A lysine on a loop just past the end of a β-strand marks this site on the molybdopterin synthase catalytic subunit from Desulfuromonadales. The starting design, a 64-residue minibinder, gathers several side chains around that lysine and pairs its fifth strand with the target's strand. All structures and binding effects described here are computed predictions, and none is an experimental result.

Target sequence: MVYVVKEPIRPEEMYEKLTKNTAGSVLLHYAVVKETPYNEAGTKGVEYCRNGDMETEMAGIIEQLKNRWQIEDALLIRRLGCLKTGEIISLIAVSSPNSADAFEACQYGISLLKKMTTFVKKERCGE

Starting binder: MKLFVLKVPVRINEGEIIELELEYDEEAESVEVTLDIGKIKITVEVEDDDDGELSVTVHRDNNN

Backbone model:
């Protein structure tokens, strides 16, 4: 499952999107804005912008995870727009009967999310 | 001393989610909390990713 959203990501809702009762392991990882660029104009934020077909690139990531590890379900979400400190940028969730597979797949998925080419980070938001 | 307070929702049972409040200190490299609840083990980790982002990882595993 892949989602590109403009609304805040709420991790508590992600448990409903994953299949329940998988034997073994569930791993959920999300990135949170810690620091925003400061400028003299006031409110600060980091803007995350679409630069292509994000949905296809994200679906490709999920396919890579399912091809290399025993993954029962996988979820990727990225948020576009102006984000402030404390807001969630992206979320990956995986489930596997094997704990090591869940960890390894999640780590690999995170590295691919950070290397996405259809998504760009701009250090300034409008006011 | 700069602290970030993170509210991390964690599923402990089917249909039951609790919210953990974790304090992250900029001087710490990571914070980890483990909950061992009968047949499940839940680990929550917060790490600083040198790119202005924090990573939150929630791992729920079945204890045998």
């Amino acid at each position: 499952m892949v989602y590109v959203v403009k609304e805040p990501i709420r991790p508590e809702e992600m448990y409903e999107k994953l299949t329940k009762n998988t034997a073994g392991s569930v791993l959920l990882h999300y990135a949170v804005v810690k620091e925003t660029p400061y400028n003299e104009a006031g409110t600060k934020g980091v803007e995350y912008c679409r630069n292509g077909d994000m949905e296809t690139e994200m679906a490709g990531i999920i396919e890579q995870l399912k091809n290399r590890w025993q993954i029962e379900d996988a979820l990727l979400i990225r948020r576009l727009g102006c984000l402030k400190t404390g807001e969630i940028i992206s979320l990956i969730a995986v489930s596997s009967p094997n704990s090591a597979d869940a960890f390894e797949a999640c780590q690999y998925g995170i590295s691919l999310l950070k290397k996405m080419t259809t998504f760009v980070k701009k250090e300034r938001c409008g006011e | 001393m700069k602290l970030f307070v993170l509210k991390v929702p964690v599923r402990i049972n089917e249909g039951e989610i609790i919210e953990l409040e974790l304090e992250y200190d900029e001087e710490a490299e990571s914070v980890e909390v483990t909950l061992d609840i009968g047949k499940i083990k839940i680990t929550v980790e917060v790490e600083d990713d040198d790119d202005g982002e924090l990573s939150v990882t929630v791992h729920r595993d079945n204890n045998n």

Binder residues 52 to 62 run antiparallel to the target, making backbone hydrogen bonds from the lysine, target K34, to target G24. Below, target residues are labelled as such, and all others belong to the binder. The parent sequence is the best design at that point.

## Candidate 1

With R11→E and N62→K, the design is predicted to bind better. In the first strand, E11 keeps the arginine's packing on target Y15 and adds a salt bridge to target K20, plausibly a better charge match. K62 retains the backbone bond to target G24, while H59 loses its hydrogen bond to target S99. Both swaps enter the parent sequence.

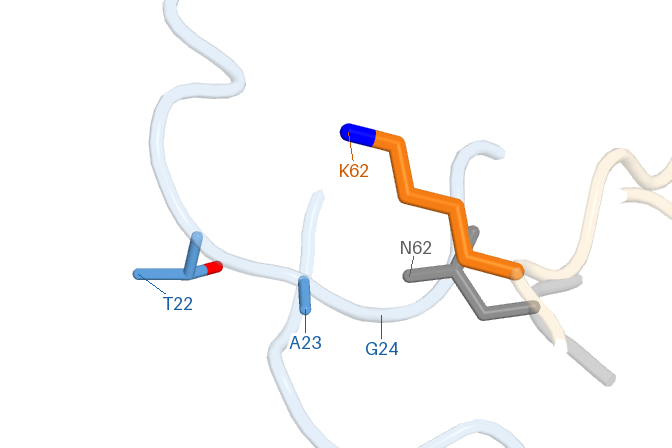
N62→K near target T22, A23 and G24, with the old side chain gray, the new one orange and target residues blue. Each close-up shows one of several predicted models, with close polar atoms joined by dashes; the discussion ignores those that don't recur across predictions.

## Candidate 2

E19→Y, D48→N and E53→N together are predicted to boost binding. Y19 only grazes target E12. N48 replaces a salt bridge to target K34 with a hydrogen bond, and N53 packs on target V32 as well as I89, a nonpolar patch that may prefer an uncharged neighbor. Elsewhere, D51 gains a salt bridge to target K114 and E26 loses one to target K34. All three swaps are kept, their separate contributions unknown.

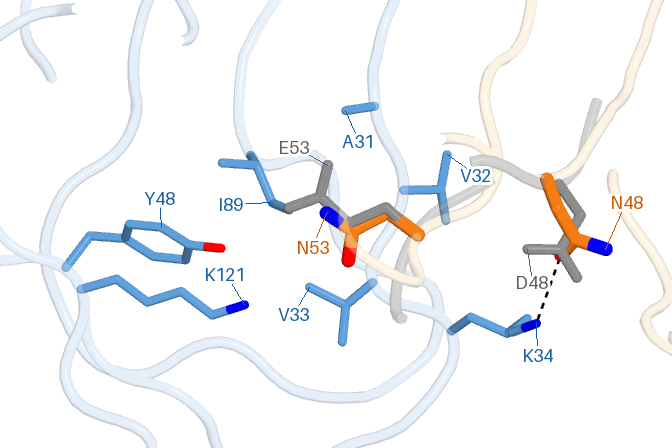
E53→N and D48→N beside target V32, K34 and I89.

## Candidate 3

F4→Y, E21→P and D61→E leave predicted affinity about level. Y4 lies against target K34 as the phenylalanine did, and position 21 has no steady target contact in either form. The longer E61 hydrogen-bonds to target S99, which the aspartate only brushed, but the set brings no net gain. The parent sequence stays.

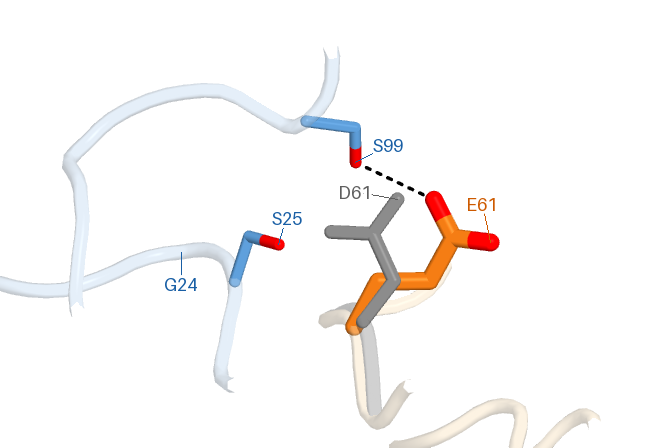
D61→E with target G24, S25 and S99.

## Candidate 4

The pair F4→L and H59→F is predicted to bind far worse. L4 loses the packing on target K34. In the pairing strand, F59 still covers target L27 and F103, but its ring cannot make the histidine's hydrogen bond to target S25. The backbone bonds from P9 to target Y15 and from K62 to target G24 also disappear, suggesting a wider disturbance. Neither swap is kept.

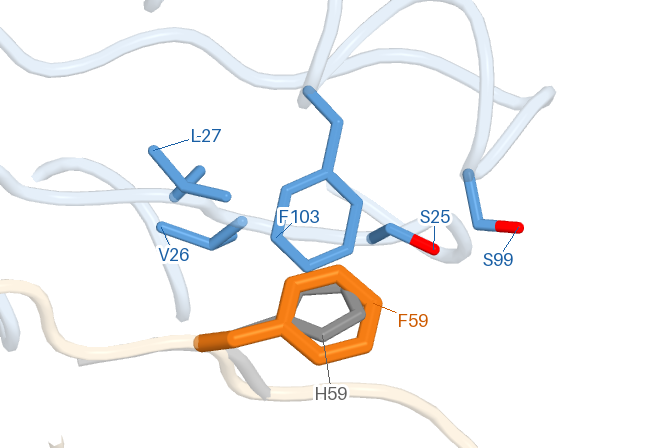
H59→F among target S25, L27, S99 and F103.

## Candidate 5

Predicted affinity is lower with E11→V and H59→F. V11 packs on target Y15 and E16 but gives up the salt bridge to target K20. F59 again lacks the bond to target S25, and the same backbone bonds go missing. Their loss in both candidates points toward the phenylalanine, although it is never tested alone. The parent sequence is unchanged.

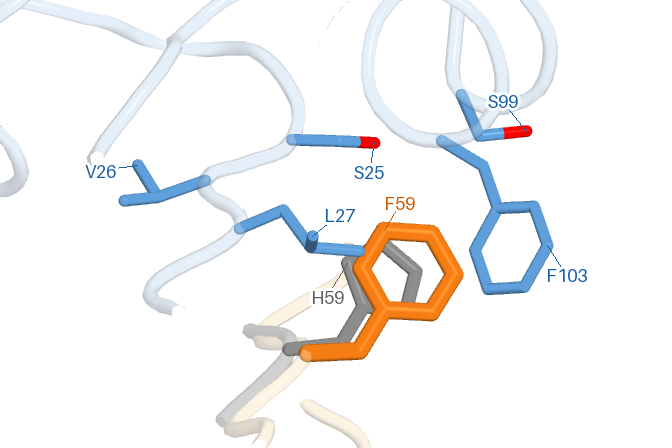
H59→F beside target S25, L27 and S99.

## Candidate 6

The candidate carrying M1→G and D61→E is superior by the score. Position 1 makes no steady contact with the target before or after. E61 reaches target S99, and H59 recovers its own hydrogen bond to that serine. This polar pairing could explain the gain, but D61→E was also part of the neutral candidate 3, so the credit is uncertain. Both swaps carry forward.

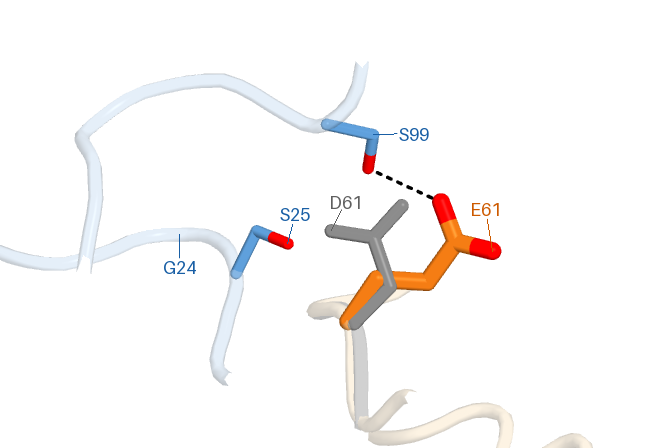
D61→E near target G24, S25 and S99.

## Candidate 7

E11→Y with E61→P is predicted to diminish binding sharply. Y11 packs on target Y15 and T19, without the salt bridge to target K20. P61 cannot hydrogen-bond to target S99, and H59 loses that bond too. Proline lacks a backbone NH and fits poorly in most strands, so it may distort the pairing. Both swaps are dropped.

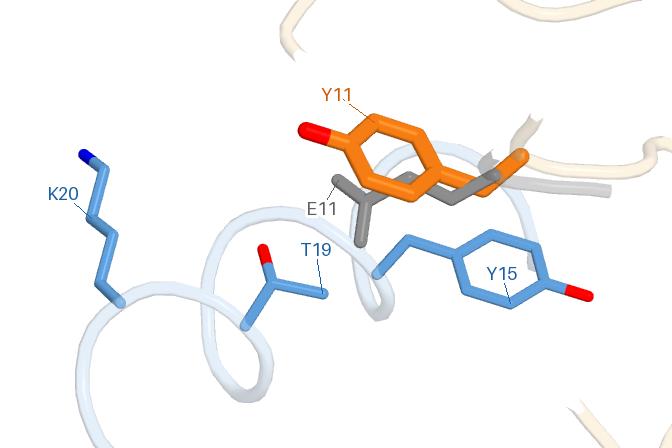
E11→Y with target Y15, T19 and K20.

## Candidate 8

N48→D and E61→Y make little difference to the score. D48 restores a salt bridge to target K34, while Y61 gives up the hydrogen bond to target S99 and only skims the surface. Either the effects cancel or neither matters much. The parent sequence is retained.

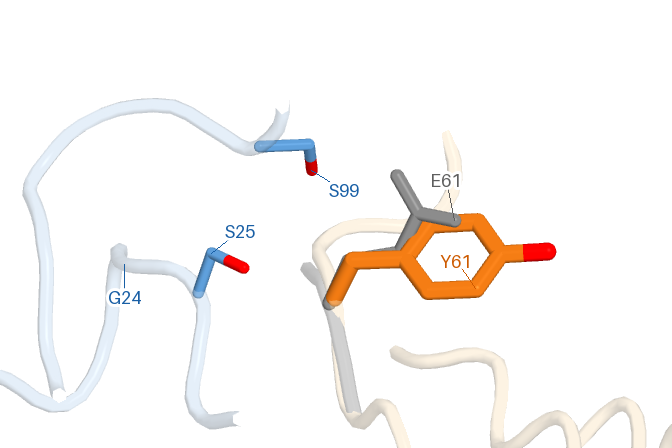
E61→Y beside target G24, S25 and S99.

## Candidate 9

Exchanging basic residues through R60→K and K62→R leaves predicted binding much the same. K60 keeps both the packing and the backbone bond with target V26. R62 keeps the backbone bond to target G24 and adds a hydrogen bond to the backbone of target A23. The chemistry changes little, and neither swap is adopted.

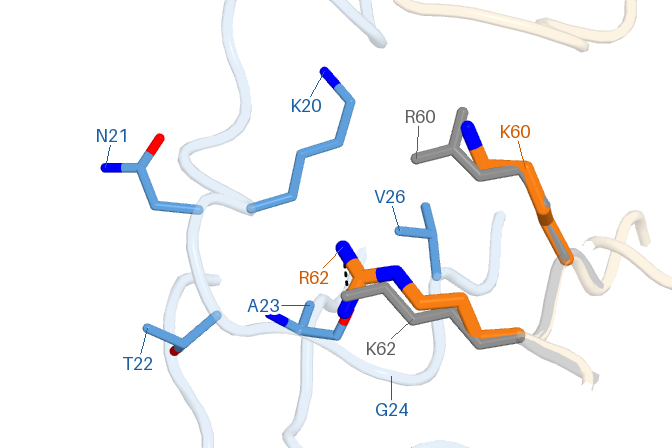
R60→K and K62→R near target A23, G24 and V26.

## Candidate 10

With N53→E and R60→E, the design is predicted to bind worse. E53 packs on target I89 as the asparagine did. E60 stops packing on target V26 and instead touches and hydrogen-bonds to target Y15. Placing carboxylates against largely nonpolar surfaces may cost more in lost hydration than the new bond repays. The parent sequence stands.

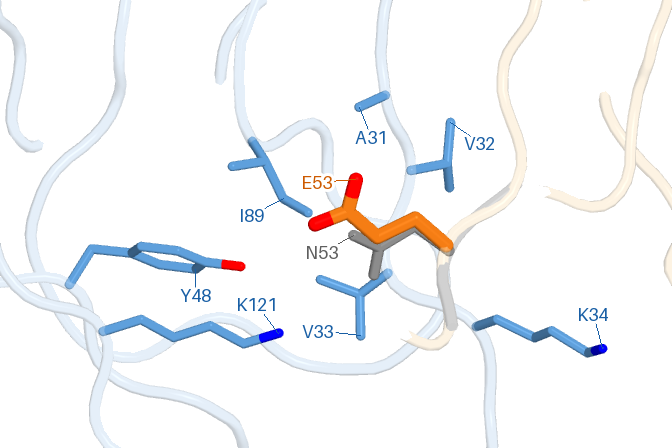
N53→E with target V32, K34, I89 and K121.

## Candidate 11

The combination of V56→M, R60→K and E61→L is inferior by the score. M56 extends its packing from target Y30 to V32, but K60 no longer packs on target V26, and neither L61 nor H59 bonds to target S99. Those losses may contribute, as may replacing a strand-favoring valine. None of the swaps is kept.

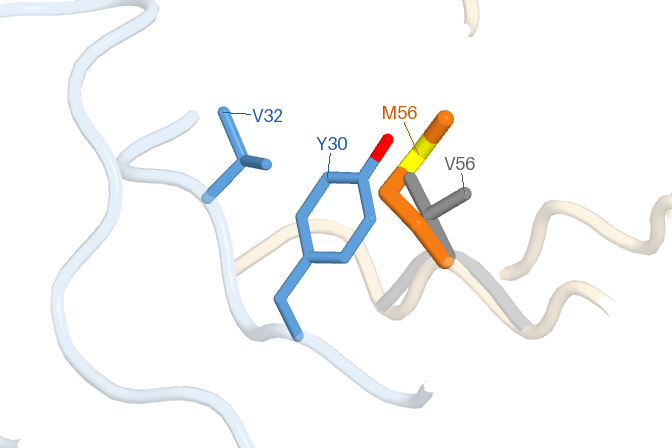
V56→M against target Y30 and V32.

## Candidate 12

Predicted affinity holds steady with F4→Y and D25→P. Either aromatic ring at position 4 packs on target K34, and position 25, in the second strand, stays clear of the target. With the contacts essentially unchanged, the parent sequence remains.

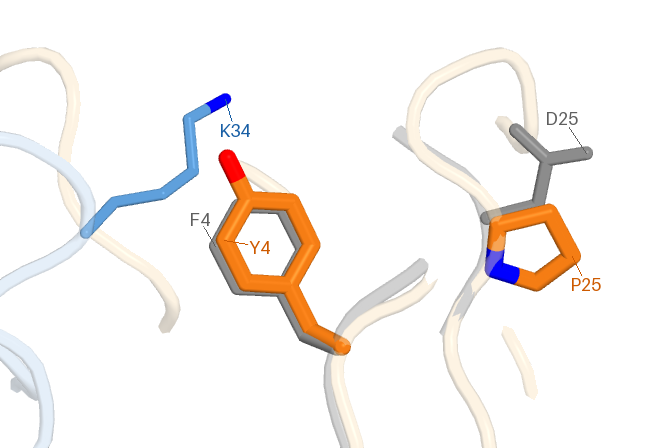
F4→Y and D25→P, shown with target K34.

## Candidate 13

V56→T and H59→K are predicted to diminish binding. T56 preserves the valine's contacts with target Y30. K59 still touches target L27, but loses the packing on target F103 and the hydrogen bonds to target S25 and S99. A flexible, charged chain seems a poor substitute for a compact polar ring here. Both swaps are discarded.

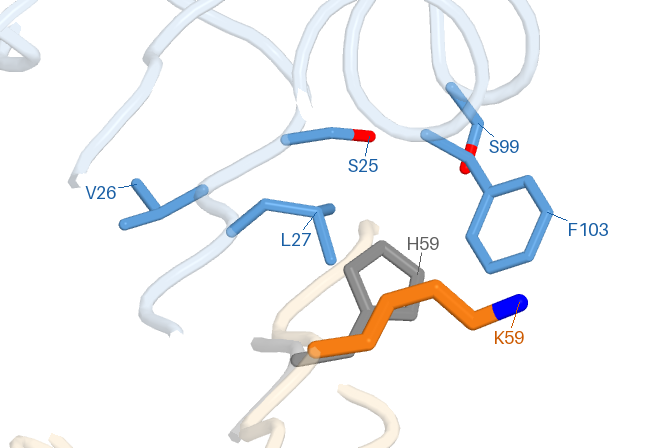
H59→K among target S25, L27, S99 and F103.

## Candidate 14

N48→L, V58→L and K62→G score about even with the parent sequence, which stays. L48 trades a hydrogen bond for packing on target K34. L58 and G62 keep their backbone bonds to target L28 and G24, respectively. Since even glycine maintains the pairing at 62, that position appears to act mainly through its backbone.

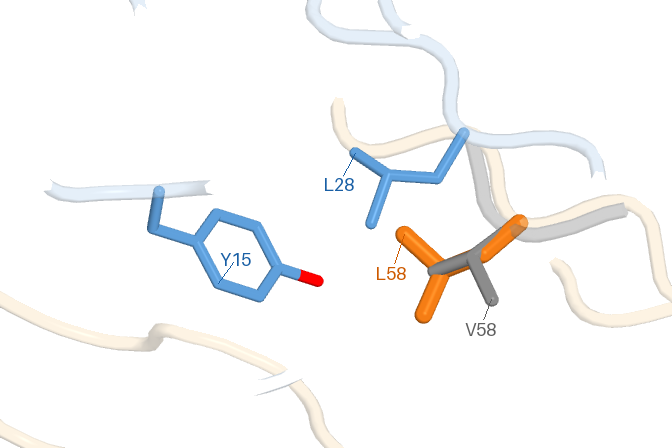
V58→L near target Y15 and L28.

## Candidate 15

Predicted affinity is much lower with V8→S, T57→V and R60→Y. S8 gains a hydrogen bond to target Y30, and Y60 adds packing on target Y15. V57 has the threonine's shape but lacks the hydroxyl that bonded to target H29. F4 also loses contact with target K34, and H59 its bond to target S99. The missing hydroxyl is one possible cause, and the whole set is dropped.

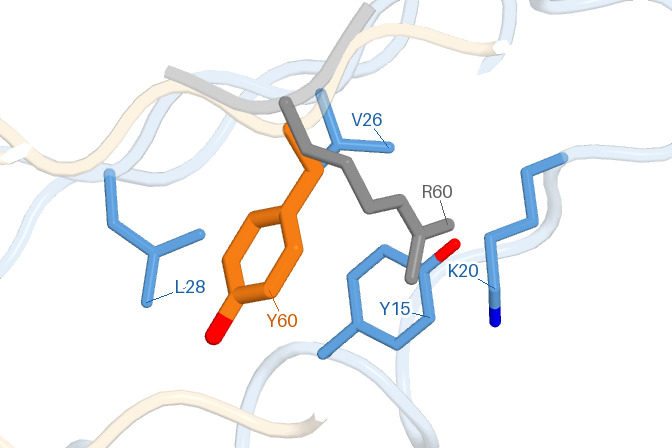
R60→Y beside target Y15, V26 and L28.

## Candidate 16

N53→L with R60→Y gives no clear change in predicted binding. L53 packs on target V33 and I89, and Y60 on target Y15, V26 and L28. Against this, E11 loses its salt bridge to target K20 and P9 its backbone bond to target Y15. Tyrosine can apparently be accommodated at 60, which casts suspicion on the swaps at 8 and 57 in candidate 15. The parent sequence is unchanged.

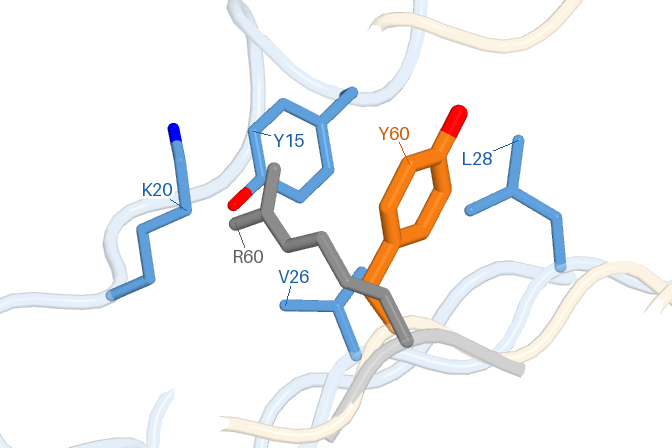
R60→Y with target Y15, K20, V26 and L28.

## Candidate 17

The design with N48→Y and H59→V is predicted to bind worse. Y48 packs on target K34 in place of the hydrogen bond. V59 keeps contact with target L27 but loses target S25, S99 and F103. Other changes at 48 appeared in neutral candidates, so the lost histidine is the likelier cause. Neither swap carries forward.

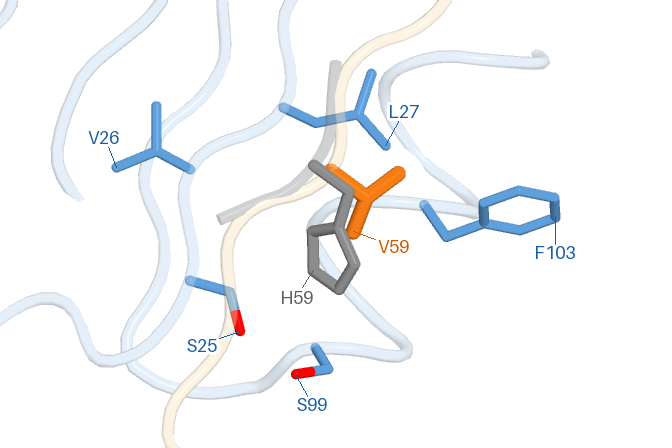
V59 from the H59→V swap, near target S25, L27, S99 and F103.

## Candidate 18

Predicted affinity is higher with F4→Y, E26→D and R60→I. Y4 keeps the packing on target K34. In a binder loop, D26 packs on that lysine and forms a salt bridge where the glutamate had no steady contact, despite coming near the like charge of target E35. I60, a β-branched residue suited to strands, packs on target Y15 instead of V26 while keeping the backbone bond. F4→Y appeared in two neutral candidates, so the other swaps more probably supply the gain. All three join the parent sequence.

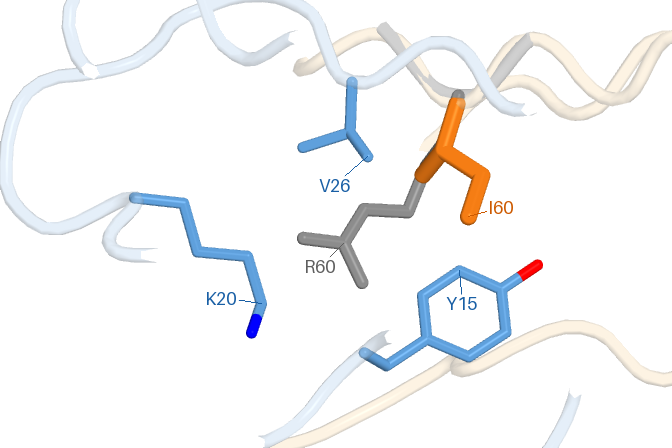
R60→I beside target Y15, K20 and V26.

## Candidate 19

A28→E, N53→D and K62→Y leave the score roughly where it was. Position 28 makes no steady target contact, and D53 packs on target I89 as before. Y62 exchanges a hydrogen bond to the backbone of target A23 for packing on target V26, keeping the backbone bond to target G24. The swaps are not adopted.

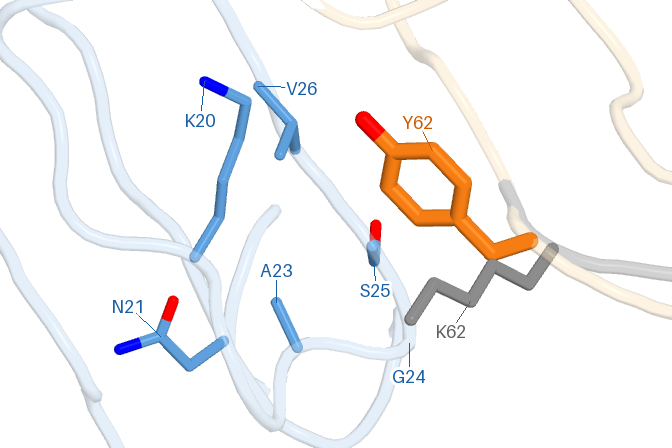
K62→Y near target A23, G24 and V26.

## What the predictions favor

Candidate 18 is the best design overall. It is predicted to bind far better than the start, and its interface is modelled with confidence.

Final binder: GKLYVLKVPVEINEGEIIYLELEYDDEAESVEVTLDIGKIKITVEVENDDDGNLSVTVHIEKNN

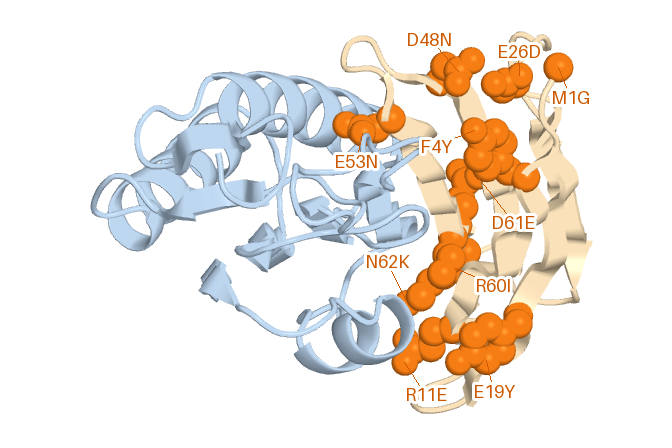
The final complex, with the target pale blue, the binder pale orange and the side chains that differ from the start as orange spheres.

The predictions favor an unbroken edge strand, with binder positions 54, 56, 58, 60 and 62 pairing through their backbones with target V32, Y30, L28, V26 and G24. Histidine at 59 is the clearest side-chain preference, combining hydrogen bonds to target S25 and S99 with packing on target L27 and F103. Every candidate that replaces it is predicted to bind worse, though each also carries another swap. Threonine at 57 similarly offers both packing and a hydroxyl, for target L27 and H29. The best design has valine at 56 against target Y30, isoleucine at 60 against target Y15, and glutamate at 61 reaching target S99.

Around the strand, the predictions favor complementing the target's lysines: an aromatic ring at 4 and aspartate at 26 for target K34, glutamate at 11 for target K20, and aspartate at 51 for target K114. Positions 48 and 62 accept varied side chains, and 53 takes asparagine, aspartate or leucine.

The choices to avoid, each judged only in combination, are replacing H59, putting proline at 61, removing the hydroxyl at 57, losing the ring at 4 or the acid at 11, and placing glutamates at both 53 and 60. Added nonpolar packing brings no predicted gain in the candidates where it comes at the expense of established hydrogen bonds.